The target is a T9SS type A sorting domain-containing protein from Flavobacteriaceae.

Target sequence: MHPNPAINFLQISGLIETQDYKIYNSLGKEVKNGSISNQEKINIQNLTKGIYFLNFANGSTFKFLKE

Starting nanobody, numbered sequentially along the chain: DVQLVESGGGLVQAGGSLRVSCAASGRTSSIHAEGWFRQAPGKEREFVAAIMLSDGSTYYADSVKGRFTISRDSAKNTVYLQMNSLKPEDTAVYYCAALVVQRDPSEGRINLTFYWGQGTQVTVSS

Predicted complex (target, then binder):
């Protein structure tokens, strides 16, 4: 299996403190959660292809596409 | 690389108004969102307001809704926070923030980077 280049990680920089996060799929279902500190990565390798929303506890939201 | 410079902070009496500005420079075309956070003495930095560059949608913390307005001048790459009906509890250092999104398929990741200004002090006297 050779799905290069695949997007497997979200790398987060510039955080001043550890943040709780949640990831939702396009149907609004939470599919992943955790805590992230500055310079850490969120592993999204196991997410199926589609549109996702990353929410941080500080209120920030980012839409991303898993291909 | 995005640089943010705040200005417009100062001393104001309770009930008064103040406008702070944040000028962005560098790779500003990659900015996804801009906003304001604040940090009072002895407290953690908290969200105040944000504006999405794609559609201009705005978001506010409950504590400032109806009193603060975020706006953006795209020609100047400048974000403003108009603060009305100020209270002593609004006293804080106000930080401008930008969220930059960079896709890096060769590394298998999406980079989400927060950039911060140095802050501008807002002091509200009773």
């Amino acid at each position: 299996m050779h799905p290069n280049p695949a997007i497997n990680f979200l790398q987060i920089s510039g955080l001043i403190e550890t943040q709780d996060y949640k990831i939702y799929n396009s149907l609004g279902k939470e599919v992943k959660n955790g805590s992230i500190s500055n310079q850490e990565k969120i592993n999204i390798q196991n997410l199926t292809k589609g549109i996702y929303f990353l929410n941080f506890a500080n209120g920030s939201t980012f839409k991303f596409l898993k291909e | 690389d995005v640089q943010l410079v705040e200005s417009g902070g100062g001393l104001v009496q309770a009930g008064g108004s103040l406008r702070v500005s944040c000028a962005a420079s560098g790779r500003t075309s990659s900015i996804h969102a801009e906003g304001w956070f604040r940090q009072a003495p002895g407290k953690e930095r908290e969200f105040v307001a944000a504006i999405m560059l794609s559609d201009g949608s705005t978001y506010y913390a409950d504590s400032v809704k109806g009193r603060f307005t975020i706006s953006r001048d795209s020609a100047k790459n400048t974000v403003y926070l108009q603060m009305n009906s100020l209270k002593p509890e609004d006293t804080a250092v106000y930080y401008c923030a930008a969220l930059v999104v960079q896709r890096d398929p060769s590394e298998g990741r999406i980079n989400l980077t927060f950039y911060w200004g140095q802050g501008t002090q807002v002091t509200v006297s009773s």

All structures and binding effects here are computed predictions, not measurements.

## Mutant 1

With tyrosine in place of the binder's Leu112 and methionine in place of Phe114, the predicted hold on the target loosens sharply. In the baseline, these CDR3 residues make backbone hydrogen bonds to the target's Gln11 and Ser13, and Leu112 rests against its Ile12 and Phe62. The mutant cannot be placed reliably; tyrosine may be too bulky there.

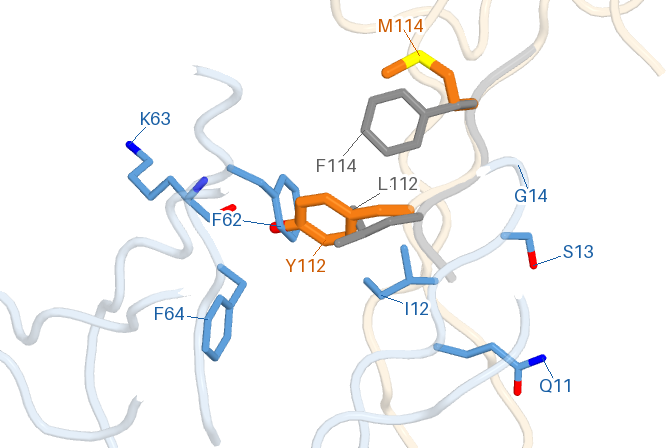
Tyr112 and Met114 overlaid on the baseline pose near the target's Ile12 and Phe62, with old side chains gray, new ones orange and target residues blue. The close-ups each come from a single predicted structure, whose polar contacts are dashed; the discussion ignores those that don't recur across predictions.

## Mutant 2

After glycine replaces both Arg103 and Arg109 and serine replaces Asp104, the binder is predicted to bind more loosely. Only Arg109 has substantial baseline contacts, with the target's Phe9 and Gln11. The new pose is uncertain, perhaps because glycines make the loop floppier.

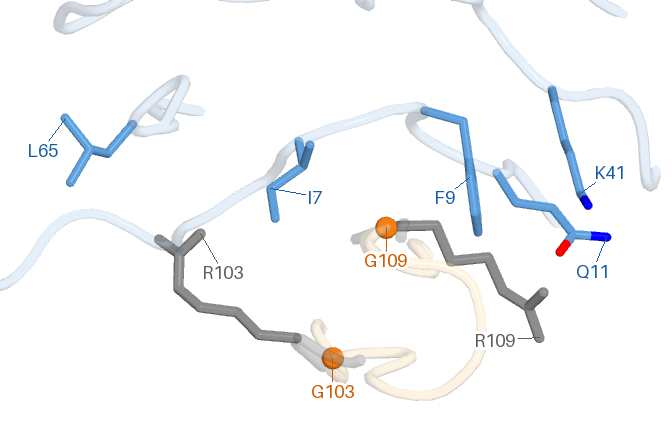
Gly103 and Gly109 with the target's Ile7, Phe9, Gln11 and Leu65.

## Mutant 3

The mutant with methionine in place of Gly108, asparagine in place of Leu112 and leucine in place of Phe114 is predicted to bind far worse. All three sites normally pair their backbones with the target's stretch from Asn8 to Ser13. No dependable pose emerges, and polar asparagine seems ill suited to leucine's greasy surroundings.

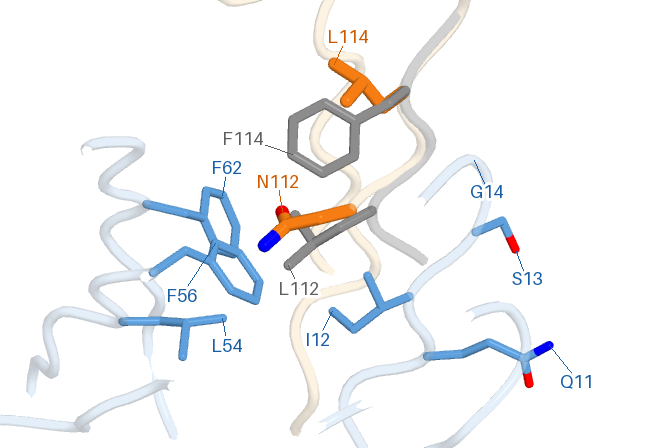
Asn112 and Leu114 overlaid on the baseline pose near the target's Ile12, Phe56 and Phe62.

## Mutant 4

With glutamate in place of Gly108, serine in place of Ile110 and threonine in place of Leu112, the modelled grip weakens greatly. Baseline Ile110 meets the target's Ile7, Leu10, Phe62 and Phe64. The mutant's placement is unreliable, but small polar residues would plausibly cover this hydrophobic patch poorly.

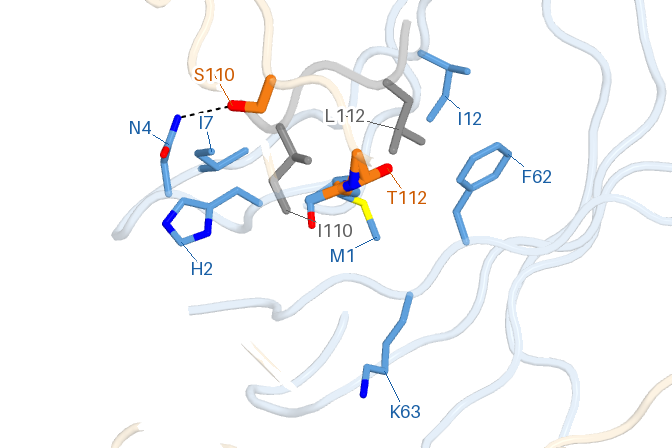
Ser110 and Thr112 with the target's Ile7, Ile12 and Phe62.

## Mutant 5

After methionine replaces Leu112 and tyrosine replaces Thr113, binding is expected to be looser, and the pose is unresolved. Methionine keeps leucine's hydrophobicity but not its branched shape, while tyrosine adds bulk where threonine touches the target's Ser13. Either could be responsible.

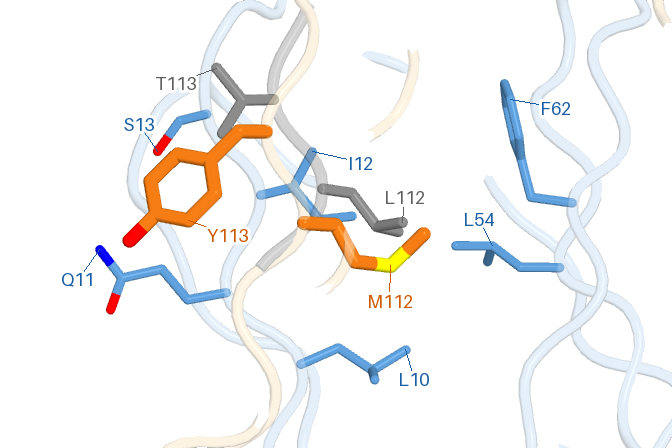
Met112 and Tyr113 with the target's Ile12, Ser13 and Phe62.

## Mutant 6

Histidine in place of Arg109, asparagine in place of Thr113 and glycine in place of Phe114 give much worse predicted binding. Glycine removes the ring lying against the target's Gly14 and Leu15. That is a plausible cost, though no trustworthy pose confirms it.

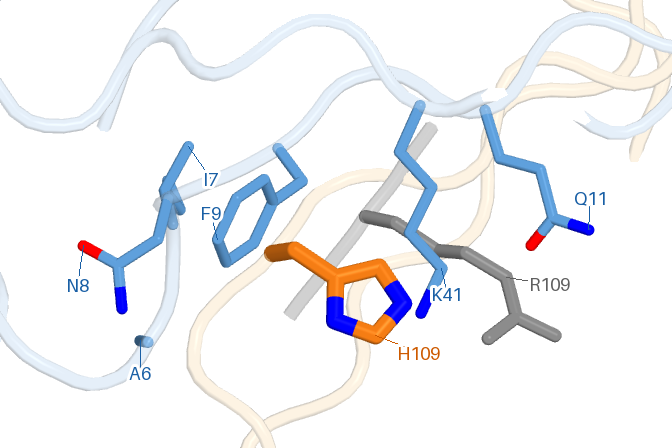
His109 with the target's Phe9, Gln11 and Lys41.

## Mutant 7

With tyrosine in place of both His32 and Pro105, the predicted hold tightens. The old residues only graze the target. Tyr32, in CDR1, now leans on its Phe62 and hydrogen-bonds to the Lys63 backbone, while Tyr105 covers Pro5 and Ile7. The larger rings seem to reach unused hydrophobic surface. Both carry forward into the new baseline.

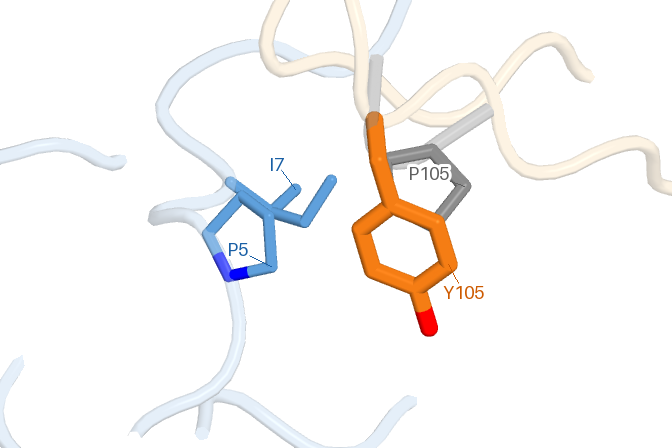
Tyr105 with the target's Pro5 and Ile7.

## Mutant 8

After serine replaces Arg109 and glutamine replaces Asn111, the binder is expected to bind about as before. Serine still touches the target's Phe9 and removes a positive charge near Lys41, but gives up the baseline's hydrogen bond to Gln11. Gln111 supplies another, so the changes may cancel. Neither is kept.

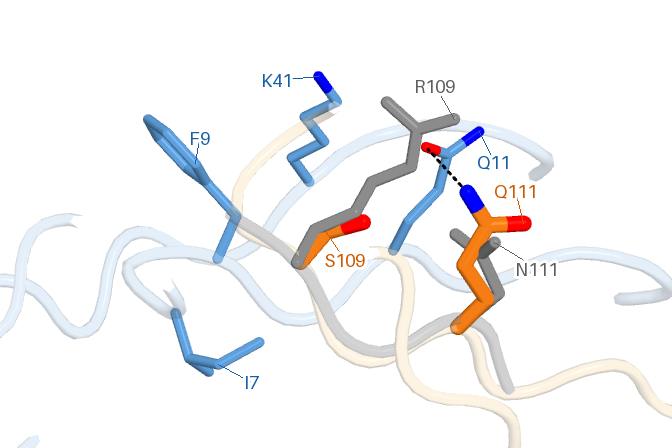
Ser109 and Gln111 with the target's Phe9, Gln11 and Lys41.

## Mutant 9

The mutant with asparagine in place of Asp104 and arginine in place of Leu112 is predicted to bind far worse. Asp104 only brushes the target, whereas Leu112 nestles among its Leu10, Ile12 and Phe62. Burying a charge there is the likelier problem, although the pose is indeterminate.

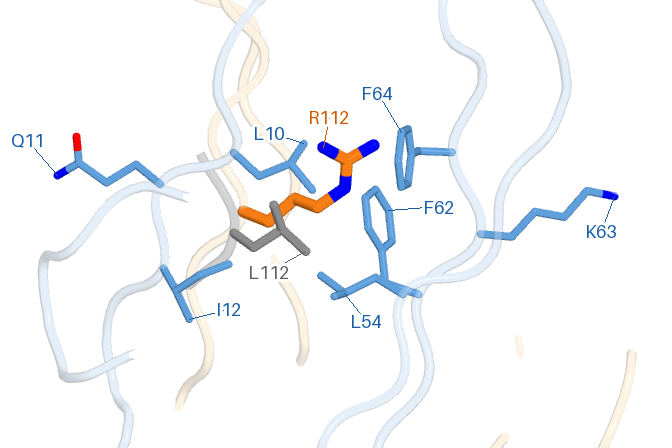
Arg112 overlaid on the baseline pose near the target's Leu10, Ile12 and Phe62.

## Mutant 10

With leucine in place of Tyr105 and valine in place of Ile110, the modelled hold loosens. Leu105 keeps the target's Ile7 but loses Pro5; Val110 keeps its backbone bonds but loses Phe62. Both remain hydrophobic, which suggests that reach matters too.

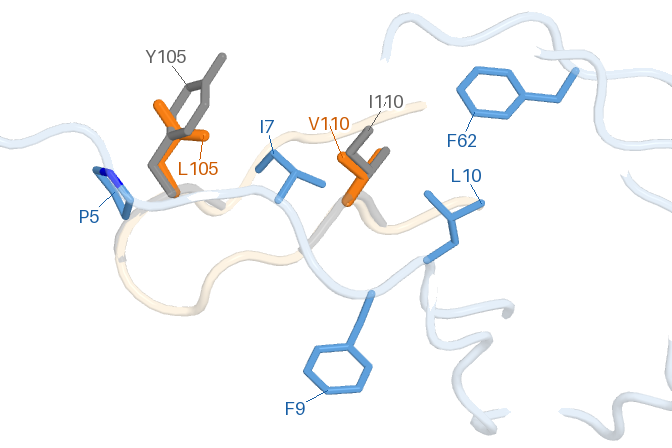
Leu105 and Val110 with the target's Pro5, Ile7, Leu10 and Phe62.

## Mutant 11

After valine replaces Asp104 and methionine replaces Phe114, computed binding is much looser, with no settled pose. Baseline Phe114 spans the target's Gly14, Leu15, Phe56 and Ser60, so its ring may be missed. Alternatively, peripheral Asp104 may help shape the loop.

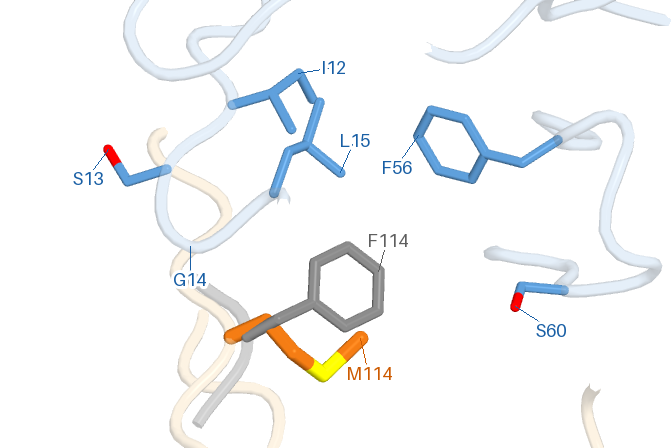
Met114 with the target's Gly14, Leu15, Phe56 and Ser60.

## Mutant 12

Isoleucine in place of Tyr105 and asparagine in place of Thr113 give worse predicted binding. Asn113 gains a hydrogen bond to the target's Ser13, but Ile105 loses Pro5 and scarcely reaches Ile7. As with leucine, an aliphatic chain seems a poor substitute for the ring.

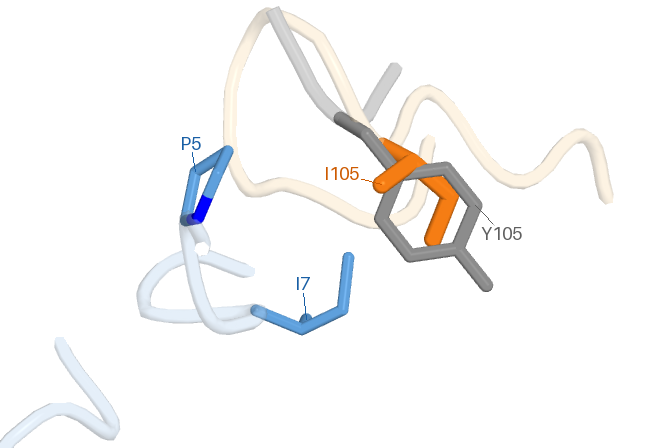
Ile105 with the target's Pro5 and Ile7.

## Mutant 13

With tyrosine in place of Gln102 and valine in place of Arg109, the predicted grip strengthens. Valine sits against the target's Phe9 and Gln11, giving up a hydrogen bond but removing the charge near Lys41. Its branching may also suit this strand-like segment. Neither residue at 102 makes lasting target contact, though an indirect effect is possible. Both mutations join the baseline.

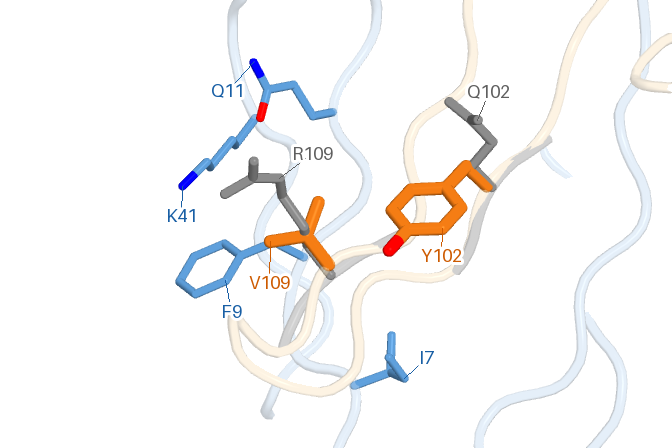
Tyr102 and Val109 with the target's Phe9, Gln11 and Lys41.

## Mutant 14

After tyrosine replaces both Ile110 and Asn111, the binder is expected to bind more loosely. Tyr110 keeps the baseline contacts, adds the target's Phe64 and hydrogen-bonds to the Leu65 backbone, while Tyr111 meets Gln11 more fully. These gains do not explain the result; the bulk may introduce strain.

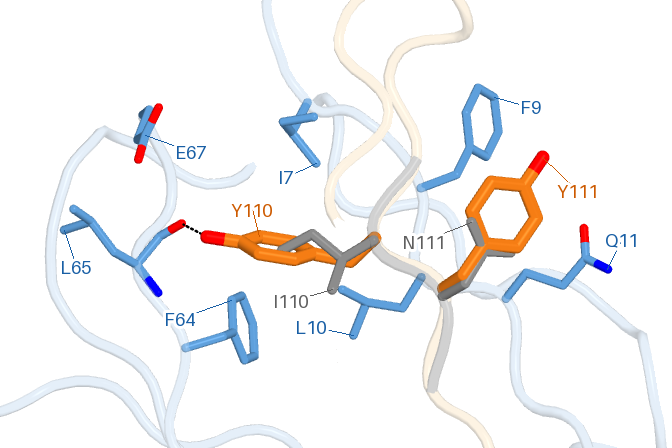
Tyr110 and Tyr111 with the target's Gln11, Phe64 and Leu65.

## Mutant 15

The mutant with valine in place of Ile110, phenylalanine in place of Leu112 and aspartate in place of Thr113 is predicted to bind far worse. Its pose is doubtful. Shrinking one hydrophobic residue and enlarging the other may spoil the fit against the target's Leu10, Ile12 and Phe62, and aspartate generally disfavors strands.

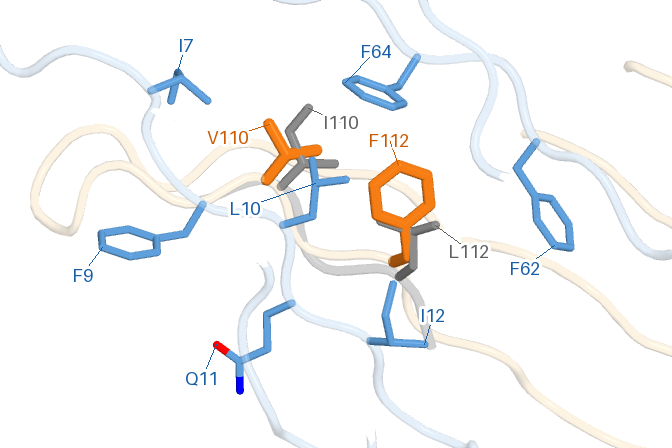
Val110 and Phe112 with the target's Leu10, Ile12 and Phe62.

## Mutant 16

With aspartate in place of Tyr32 and methionine in place of Phe114, the predicted hold is essentially unchanged. Asp32 leaves the target's Phe62, as does the binder's Val101, but Met114 and the binder's Leu99 now touch it, perhaps compensating. Met114 loses Leu15 and Phe56 yet keeps the backbone bond to Ser13. Methionine is thus tolerable here, which casts suspicion on its partner mutations in mutants 1 and 11. The baseline stays.

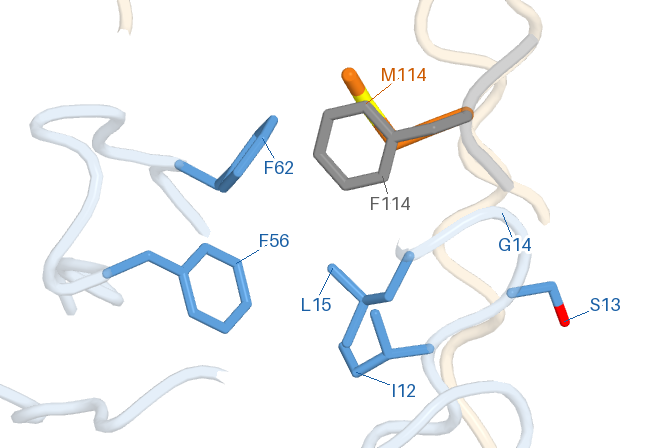
Met114 with the target's Ser13, Gly14, Leu15, Phe56 and Phe62.

## Mutant 17

After serine replaces both Ala33 and Val100 and arginine replaces Glu107, the binder is predicted to bind tighter. None of the old residues steadily touches the target, nor does either serine, and Arg107 brings a like charge near its Lys41. The binder's Phe114 gains contact with Ile12, but it also does so in mutants 12 and 14, so the contacts leave this gain unexplained. All three mutations are kept.

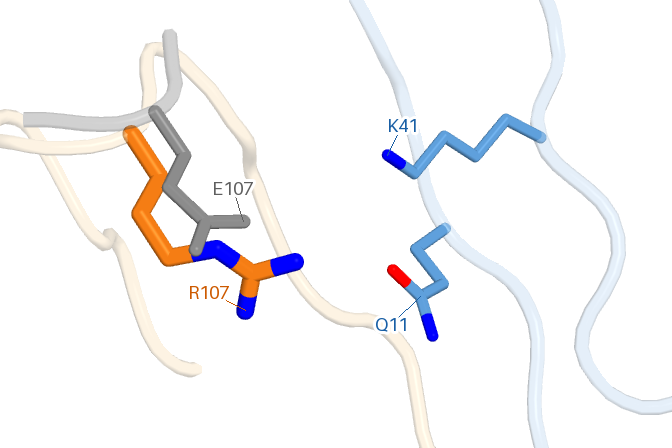
Arg107 with the target's Gln11 and Lys41.

## What the target wants

Mutant 17 is the best design overall, predicted to bind far better than the start. It carries Tyr32, Ser33, Ser100, Tyr102, Tyr105, Arg107 and Val109.

Final sequence: DVQLVESGGGLVQAGGSLRVSCAASGRTSSIYSEGWFRQAPGKEREFVAAIMLSDGSTYYADSVKGRFTISRDSAKNTVYLQMNSLKPEDTAVYYCAALSVYRDYSRGVINLTFYWGQGTQVTVSS

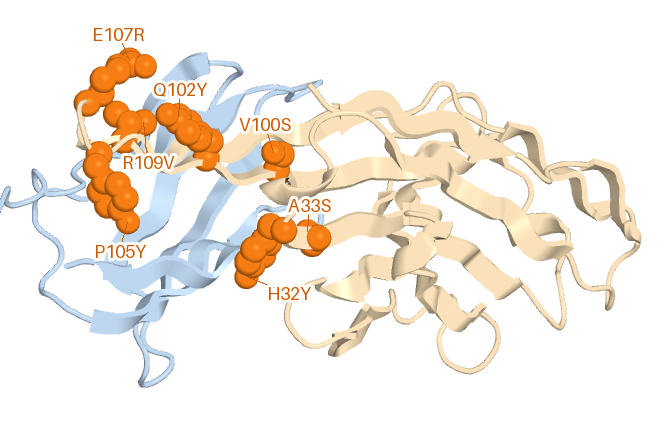
The final complex, with the target pale blue, the binder pale orange and side chains that differ from the start as orange spheres.

The predictions favor a CDR3 that runs alongside the target's Asn8 to Ser13, with backbone hydrogen bonds from binder positions 108, 110, 112 and 114. Ile110 and Leu112 fit the hydrophobic patch formed by the target's Ile7, Leu10, Ile12 and Phe62. Position 114 appears to need a large hydrophobic side chain, with phenylalanine the safer choice.

Around this core, the models favor tyrosine at 105 against the target's Ile7 and valine at 109 against Phe9. Tyrosine at 32 suits the target's Phe62 but seems dispensable.

The changes to avoid are polar, charged or differently shaped residues at 110 and 112, aliphatic ones at 105 and, more tentatively, replacements for Gly108. Every mutant altering 108, 110 or 112 is predicted to bind worse, although mutations always come in groups, so each individual preference remains an inference.